The site on the sulfur carrier protein ThiS from Rhodospirillales poses a mixed chemical problem. It combines small hydrophobic side chains, positively charged arginines and a tail ending in glycines, which offer little but backbone. A binder has to accommodate greasy and polar groups side by side.

Target sequence: MMINVNGKDRQPGDYALTSIMAADGIDPQARGIAVALNGTVLPRARWADTVLSPGDKVEIVKVLQGG

Starting antibody Fv: VH: QVQLQESGPGLVKPSQTLSLTCSFSGFSLSGVDDAIGWIRQPSGKGLEWLAYIFSDDDKLYNPSLKSRLTISKDTSKNQVSLKITSVTAADTAVYFCARAEEINEDYWGQGTLVTVSS VL: DIQMTQSTSSLSASVGDRVTITCRASQRVGLFVAWYQQKPGKAVKLLIYYSYQLYSGVPSRFSGSGSGTDYTLTISSLQQEDFATYFCQQTLSAPLTFGQGTKLEIK

The two are predicted to dock like this:
């Protein structure tokens, strides 16, 4: 079953959000990361408790980059 | 219960260093994106973001002012300070400190006016 | 730096009106726009973050929309306490620039 991450469909081995972030080389503890799930920005406090479902769309964005 | 309060000198002469203190209570800086920031507003003008200091003591400055700004914190006192060196009349403004939670300034102090004048 | 432009500096309206305040970013900022309310002698209040998300405790008559470069704050039915100055801010990259503000005045 497929999810969409940053515009690309994939079939992950683990549907936990933090596992998906780690698979993309994204440290959930790093500063300046925003996550939107199905068009709604998910606060950092919710990341560890978030398990994705088939058809979910996730956008992972780096913020606070300079100019 | 979240509170921030600015204190500053009121009046500063040109070429001197402006020193501001933000005292806060009702929260602690714990999240990786959580910060205390400084924003200023000249009379009748818009808001200008100056700096953040994060929970891990990392700092981010407005590049246009970076050479004159120093932000620091004292976690034992729940205080953040901002220094602006070599002030001119252009630095006359109300200075606010604010809590940033996930990079949104969700609680602000009431501001303190600083006037730079001979 | 990303500039945020609020083309309207002041706007007159009556209690009960629907009011729309606009903000344009000089480049794409996605959902990373916040809206603030400022009243004289009062602390600035966060209203909307991430373009459209209502901050806790903010009345539901406030809403935000937009992505890319064009953003709006809407007050669906203006109340007496809503007369204030409103600022947008981009929160994508430093410096975290604000719009110039739109003052909402009683007609």
């Amino acid at each position: 079953m497929m999810i969409n991450v940053n515009g690309k469909d994939r079939q992950p081995g683990d549907y936990a959000l933090t596992s998906i972030m780690a698979a993309d080389g994204i440290d959930p503890q790093a500063r300046g990361i925003a996550v939107a799930l199905n068009g709604t920005v998910l606060p950092r406090a919710r990341w560890a408790d978030t398990v994705l479902s088939p058809g979910d769309k996730v956008e992972i964005v780096k913020v606070l980059q300079g100019g | 219960q979240v509170q921030l309060q600015e204190s500053g000198p009121g009046l500063v002469k040109p070429s001197q260093t402006l020193s501001l203190t933000c005292s806060f209570s009702g929260f602690s800086l714990s999240g990786v994106d959580d910060a205390i920031g400084w924003i200023r507003q000249p009379s009748g003008k818009g808001l200008e973001w100056l700096a953040y200091i994060f929970s891990d003591d990392d700092k981010l400055y407005n590049p246009s002012l970076k050479s004159r700004l120093t932000i620091s914190k004292d976690t034992s006192k729940n205080q953040v300070s901002l220094k602006i060196t070599s002030v001119t009349a252009a630095d006359t403004a109300v200075y606010f400190c604010a809590r940033a939670e996930e990079i949104n300034e969700d609680y602000w102090g009431q501001g303190t006016l600083v006037t730079v004048s001979s | 730096d990303i500039q945020m432009t609020q083309s309207t500096s002041s706007l007159s309206a009556s209690v009960g009106d629907r009011v729309t305040i606009t903000c344009r970013a000089s480049q794409r900022v996605g959902l990373f726009v916040a809206w603030y309310q400022q009243k004289p002698g009062k602390a600035v209040k966060l209203l909307i973050y991430y373009s459209y998300q209502l901050y806790s405790g903010v009345p539901s008559r406030f809403s935000g929309s937009g992505s890319g470069t064009d953003y709006t704050l809407t007050i669906s039915s203006l109340q007496q306490e809503d007369f204030a100055t409103y600022f947008c801010q981009q929160t994508l990259s430093a410096p975290l620039t604000f719009g110039q503000g739109t003052k909402l005045e009683i007609k």

HC and LC denote the binder's heavy and light chains, each numbered sequentially rather than by an antibody scheme. All structures and binding effects described here come from computation, not measurement.

## Variant 1: LC Gln53

The starting design is the first lead. Substituting LC glutamine 53 to serine shortens a CDR-L2 side chain that hydrogen-bonds to the backbone of target Val41. Predicted binding resembles that of the current lead, which stays. Serine makes no lasting contact, so the bond appears dispensable.

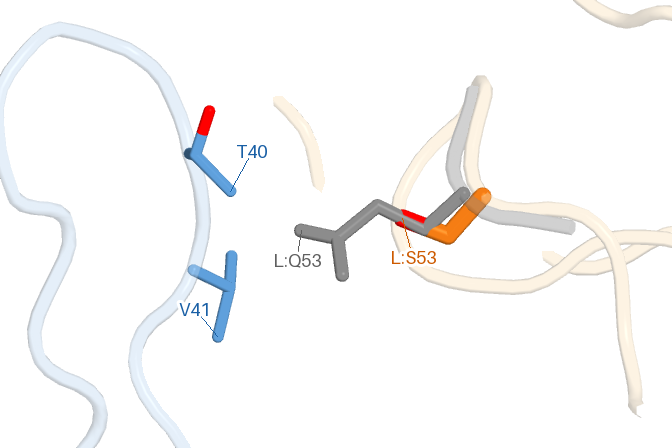
LC glutamine 53 to serine near target Thr40 and Val41, with the old side chain gray, the new one orange and target residues blue. Throughout, dashed lines are the polar contacts of just the one model drawn; the text counts only contacts that most of the models share.

## Variant 2: LC Leu92, Ala94 and Leu96

CDR-L3 takes LC leucine 92 to phenylalanine, alanine 94 to serine and leucine 96 to phenylalanine. LC Leu92 shares a backbone hydrogen bond with target Leu64, LC Leu96 rests against that leucine, and LC Ala94 grazes the target's tail. Of the two designs, the current lead is by far the better predicted binder. The variant has no reliable modelled placement. Two new rings may crowd the tail, but no substitution can be blamed individually.

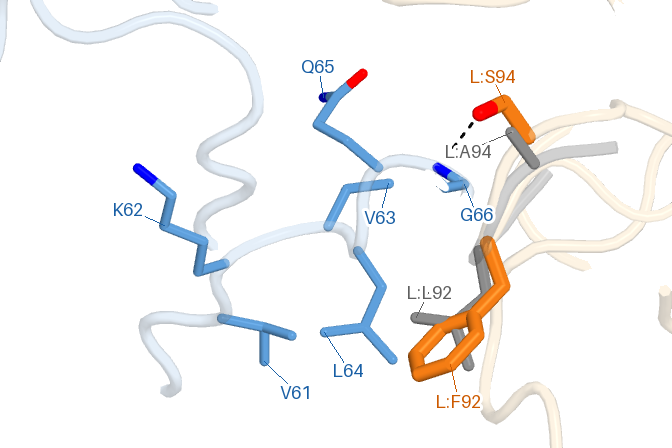
LC leucine 92 to phenylalanine and alanine 94 to serine beside target Val61 through Gly66.

## Variant 3: HC Phe54

HC phenylalanine 54 to glutamine replaces a CDR-H2 ring lying against target Arg31 and Leu64. The variant is predicted to underperform the current lead badly. No dependable binding arrangement emerges, suggesting that a flexible amide cannot stand in for the ring's flat packing surface.

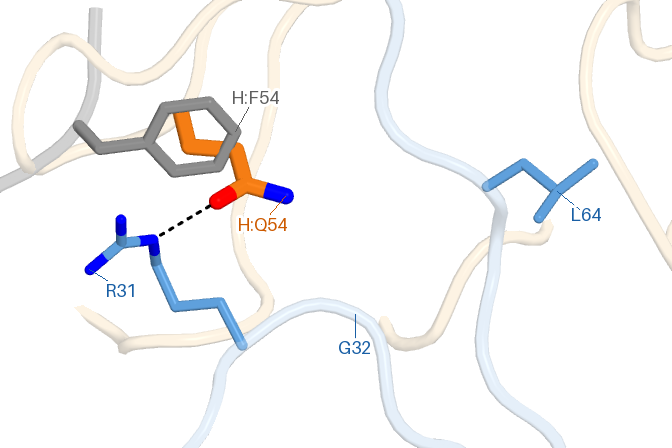
HC phenylalanine 54 to glutamine with target Arg31, Gly32 and Leu64.

## Variant 4: LC Ala94

LC alanine 94 to valine enlarges a side chain that only brushes target Leu64 through Gly67. Computed binding surpasses that of the current lead, and the substitution is carried forward. LC Val94 packs against target Leu64 and pairs its backbone with that of target Gln65, while HC Val32 gains packing against target Arg31. The branched hydrocarbon probably fills space that alanine leaves empty.

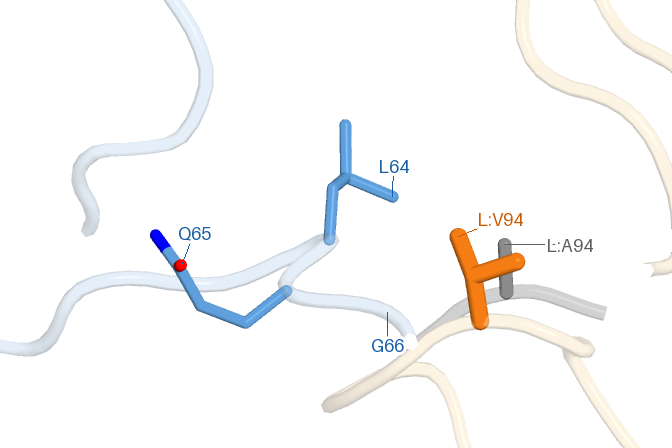
LC alanine 94 to valine with target Leu64, Gln65 and Gly66.

## Variant 5: HC Phe54

HC phenylalanine 54 to tyrosine adds a hydroxyl to the ring contacting target Arg31 and Leu64. Of the pair, the better predicted binder is the current lead. The new tyrosine keeps only the arginine contact, and HC Tyr52 meets the leucine instead. Hydrogen bonds from LC Gln53 and Val94 disappear, so accommodating the hydroxyl may shift the wider interface.

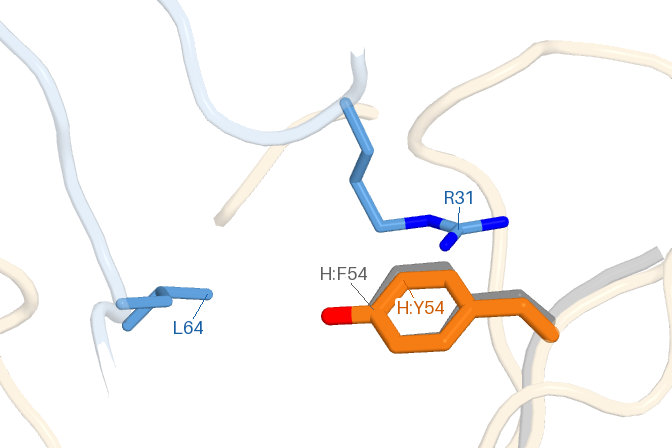
HC phenylalanine 54 to tyrosine with target Arg31 and Leu64.

## Variant 6: HC Tyr52, LC Tyr50 and Val94

HC tyrosine 52 to asparagine accompanies LC tyrosine 50 to valine and LC valine 94 to isoleucine. The old residues respectively skim target Leu64, cover target Val41, and engage target Leu64 and Gln65. The variant is expected to fall far short of the current lead. HC Asn52 has no stable contact, LC Val50 still meets target Val41, and LC Ile94 touches target Leu64 and Gly66 without the backbone bond. Lost aromatic surface or a displaced tail could each contribute.

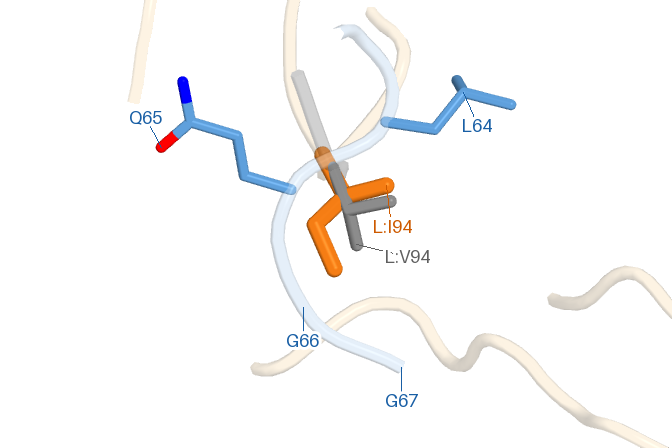
LC valine 94 to isoleucine beside target Leu64 through Gly67.

## Variant 7: HC Asp33, LC Leu31 and Leu92

This variant combines HC aspartate 33 to serine, LC leucine 31 to threonine and LC leucine 92 to serine. The CDR-H1 aspartate forms a salt bridge with target Arg44 and bonds to the backbone of target Gly32. The leucines contact target Val41 and Leu64, respectively. Predicted binding trails far behind that of the current lead, and the complex cannot be placed with confidence. Removing charge and hydrophobic bulk together is a plausible cause.

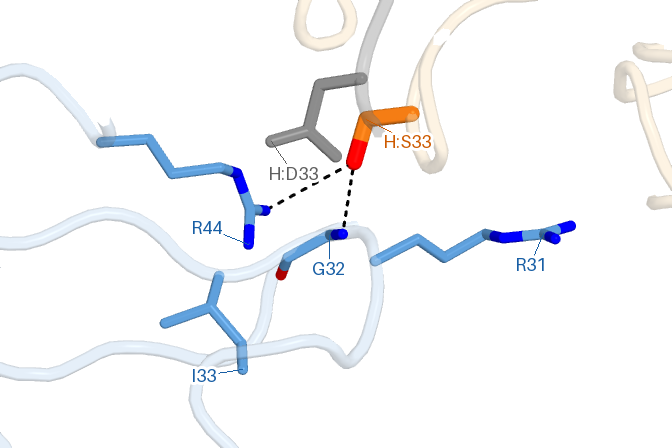
HC aspartate 33 to serine with target Arg31, Gly32, Ile33 and Arg44.

## Variant 8: HC Ile103

HC isoleucine 103 to phenylalanine alters a CDR-H3 residue resting on target Leu64. Neither design is clearly the better predicted binder, so the current lead stays. The ring spans target Gly32, Val63 and Leu64, but HC Glu102 releases target Pro43 and Arg44, and LC Gln53 loses its hydrogen bond. These gains and losses may cancel.

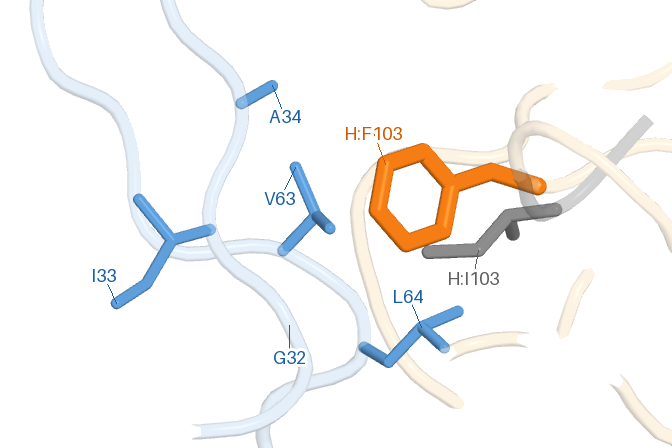
HC isoleucine 103 to phenylalanine with target Gly32 through Ala34, Val63 and Leu64.

## Variant 9: HC Val32, Phe54 and Glu102

The substitutions are HC valine 32 to tyrosine, phenylalanine 54 to tryptophan and glutamate 102 to methionine. On the target, the valine contacts Arg31 and Arg44, the phenylalanine Arg31 and Leu64, and the glutamate Pro43 and Arg44. As modelled, the variant greatly underperforms the current lead. HC Tyr32 extends to target Gln29 and Ala30, HC Trp54 keeps both partners, and HC Met102 moves to target Gly32 through Ala34. HC Asp33 and LC Gln53 lose hydrogen bonds, suggesting that the added bulk disturbs the polar fit.

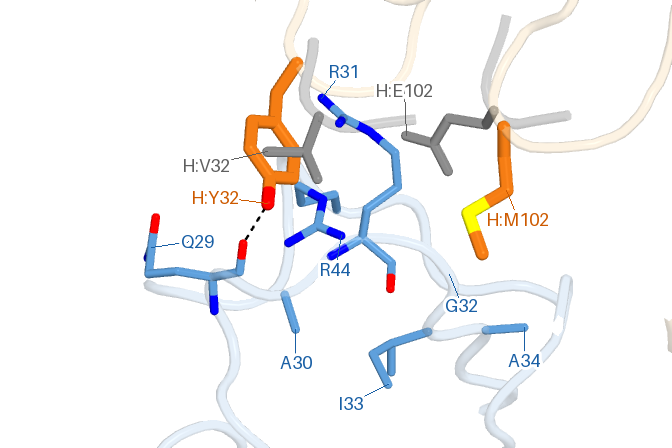
HC valine 32 to tyrosine and glutamate 102 to methionine with target Gln29 through Ala34 and Arg44.

## Variant 10: HC Phe54 and Ile103, LC Ser93

HC phenylalanine 54 to tyrosine and isoleucine 103 to phenylalanine join LC serine 93 to aspartate. Both old HC residues contact target Leu64, HC Phe54 also meets target Arg31, and the serine grazes target Leu64 and Gln65. Predicted binding exceeds that of the current lead, and all three substitutions are carried forward.

HC Phe103 covers target Gly32, Val63 and Leu64, with HC Tyr52 joining it on the leucine as HC Leu60 leaves. Target Arg31 lies against HC Tyr54 and Asp33 but loses its bonds to HC Val32 and Asp56. LC Asp93 remains peripheral. Neither HC substitution helps alone, so they may cooperate, or the new charge may matter; the contacts do not settle which.

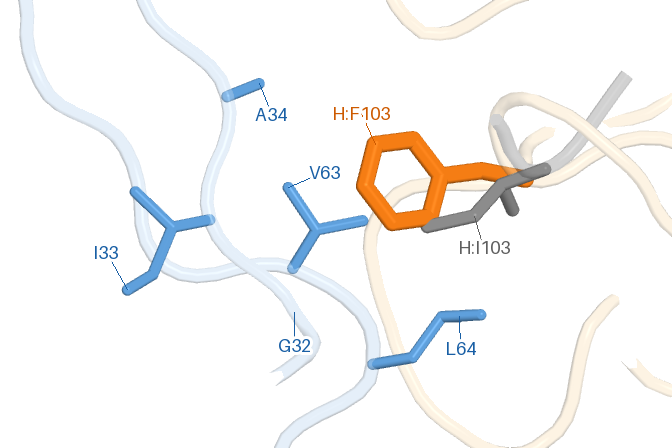
HC isoleucine 103 to phenylalanine beside target Gly32 through Ala34, Val63 and Leu64.

## Variant 11: HC Phe103

HC phenylalanine 103 to arginine puts a charge where the ring covers target Gly32, Val63 and Leu64. The better predicted binder is the current lead, by a wide margin. Arginine retains target Val63 and bonds to the backbone of target Leu64, and polar contacts return elsewhere. These apparently cannot repay the cost of placing a charge on a hydrophobic patch.

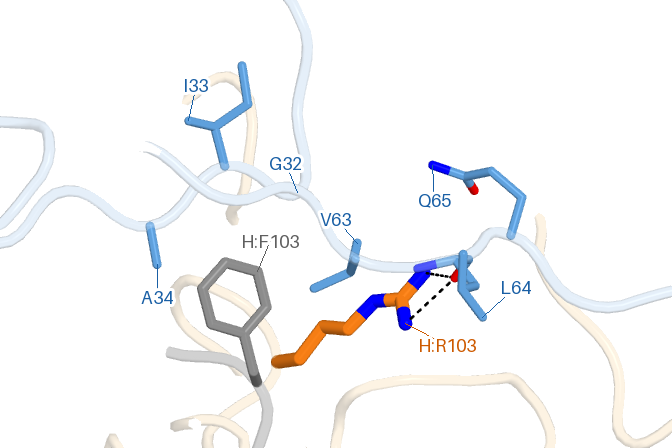
HC phenylalanine 103 to arginine with target Gly32 through Ala34 and Val63 through Gln65.

## Variant 12: HC Leu60, LC Gly30 and Thr91

HC leucine 60 to alanine comes with LC glycine 30 to histidine and LC threonine 91 to valine. The leucine lies against target Gly66, the glycine has no regular partner, and the threonine skims target Val63 and Leu64. The variant is predicted to perform far below the current lead. HC Ala60 only grazes target Gly67, and HC Tyr52 leaves target Leu64, although HC Asp56 and Phe103 gain contacts. A looser hold on the tail may contribute, while contacts at the two LC positions are unchanged.

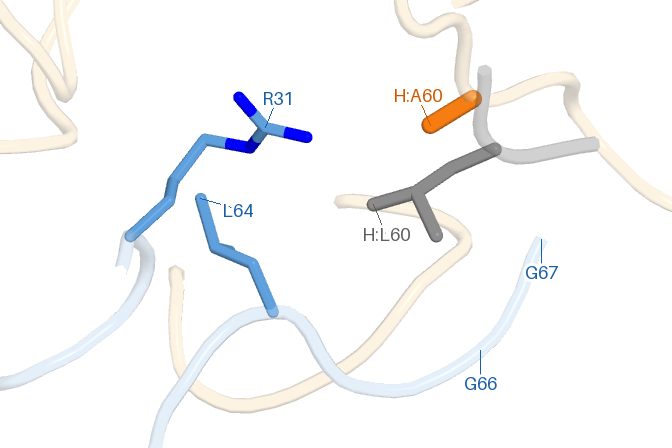
HC leucine 60 to alanine with target Arg31, Leu64, Gly66 and Gly67.

## Variant 13: HC Asp33 and Tyr54, LC Tyr50

HC aspartate 33 to tryptophan and tyrosine 54 to glutamine accompany LC tyrosine 50 to aspartate. The old aspartate engages target Arg31, Gly32 and Arg44, while the tyrosines cover target Arg31 and Val41, respectively. Computed binding lags far behind that of the current lead. No trustworthy arrangement is found, perhaps because a salt bridge and two rings go at once.

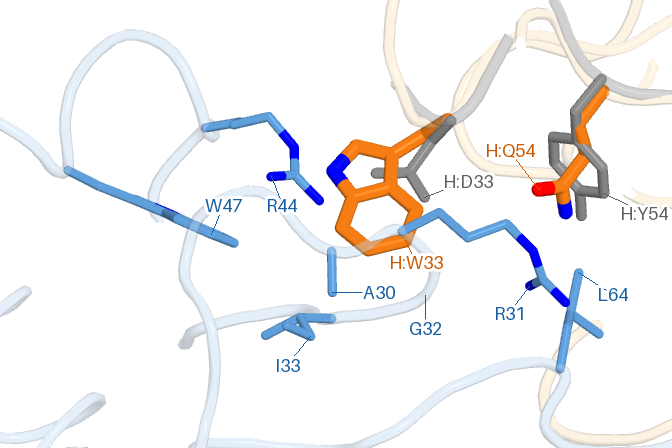
HC aspartate 33 to tryptophan and tyrosine 54 to glutamine, overlaid on the earlier design's pose, near target Arg31, Gly32, Arg44 and Leu64.

## Variant 14: HC Leu60

HC leucine 60 to alanine, now alone, trims the CDR-H2 side chain against target Gly66. Between the two designs, the prediction favors the current lead. Alanine scarcely reaches that glycine, and HC Asp33 loses packing against target Arg31. New contacts from HC Asp56, Asp58 and Phe103 do not compensate, so leucine's reach probably matters. The loss is smaller than in variant 12, implying that the LC substitutions add to the harm there.

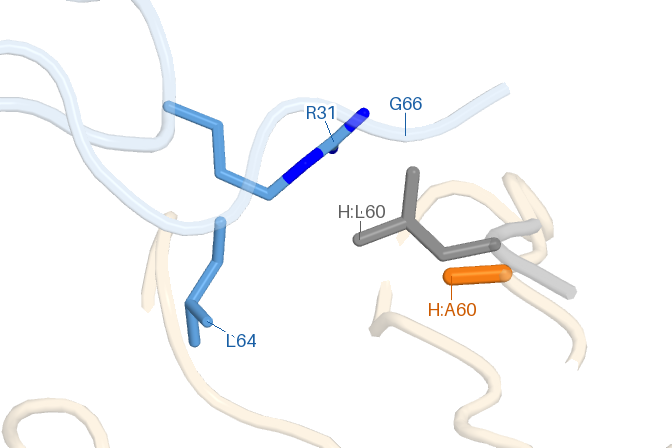
HC leucine 60 to alanine with target Arg31, Leu64 and Gly66.

## Variant 15: LC Leu96

LC leucine 96 to proline changes a CDR-L3 residue packed against target Leu64. The variant is predicted to perform like the current lead, which is retained. Proline keeps the contact, suggesting that a compact nonpolar side chain suffices.

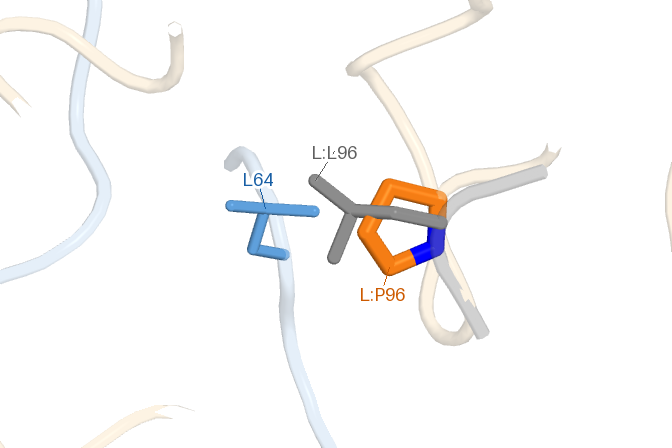
LC leucine 96 to proline with target Leu64.

## What the site favors

The best design carries LC alanine 94 to valine, LC serine 93 to aspartate, HC phenylalanine 54 to tyrosine and HC isoleucine 103 to phenylalanine. It is predicted to bind far better than the start, with moderate confidence in the modelled interface.

Final sequence: VH: QVQLQESGPGLVKPSQTLSLTCSFSGFSLSGVDDAIGWIRQPSGKGLEWLAYIYSDDDKLYNPSLKSRLTISKDTSKNQVSLKITSVTAADTAVYFCARAEEFNEDYWGQGTLVTVSS VL: DIQMTQSTSSLSASVGDRVTITCRASQRVGLFVAWYQQKPGKAVKLLIYYSYQLYSGVPSRFSGSGSGTDYTLTISSLQQEDFATYFCQQTLDVPLTFGQGTKLEIK

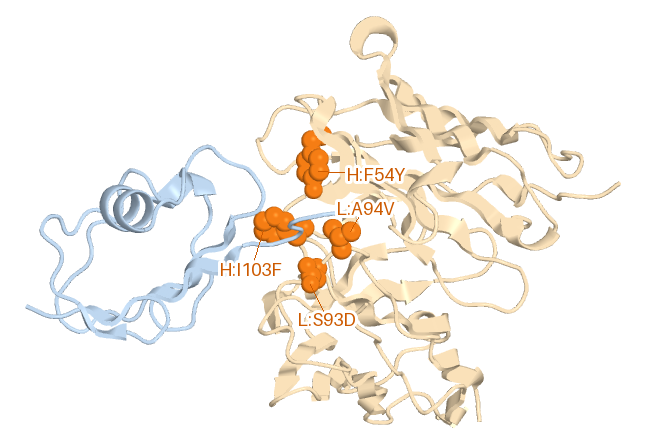
The final complex, with the target pale blue, the binder pale orange and side chains that differ from the start as orange spheres.

The predictions favor a hydrophobic cradle for target Leu64, built from HC Tyr52, HC Phe103, LC Val94 and leucine or proline at LC 96, with a backbone hydrogen bond from LC Leu92. Valine at LC 94 is the only gain traced to a single substitution. HC Leu60 supplies reach toward target Gly66, while LC Phe32 covers target Ala34, Val61 and Val63, and LC Tyr50 covers target Val41.

At the charged edge, the favored design pairs HC Asp33 with target Arg44, and HC Asp58 and a ring at HC 54 with target Arg31. Tyrosine there is favored only in the combination with HC Phe103 and LC Asp93.

The predictions discourage glutamine at HC 54, arginine at HC 103 and alanine at HC 60. Combinations that strip several established side chains or crowd in bulky ones mostly fare poorly too, even when they touch more of the target.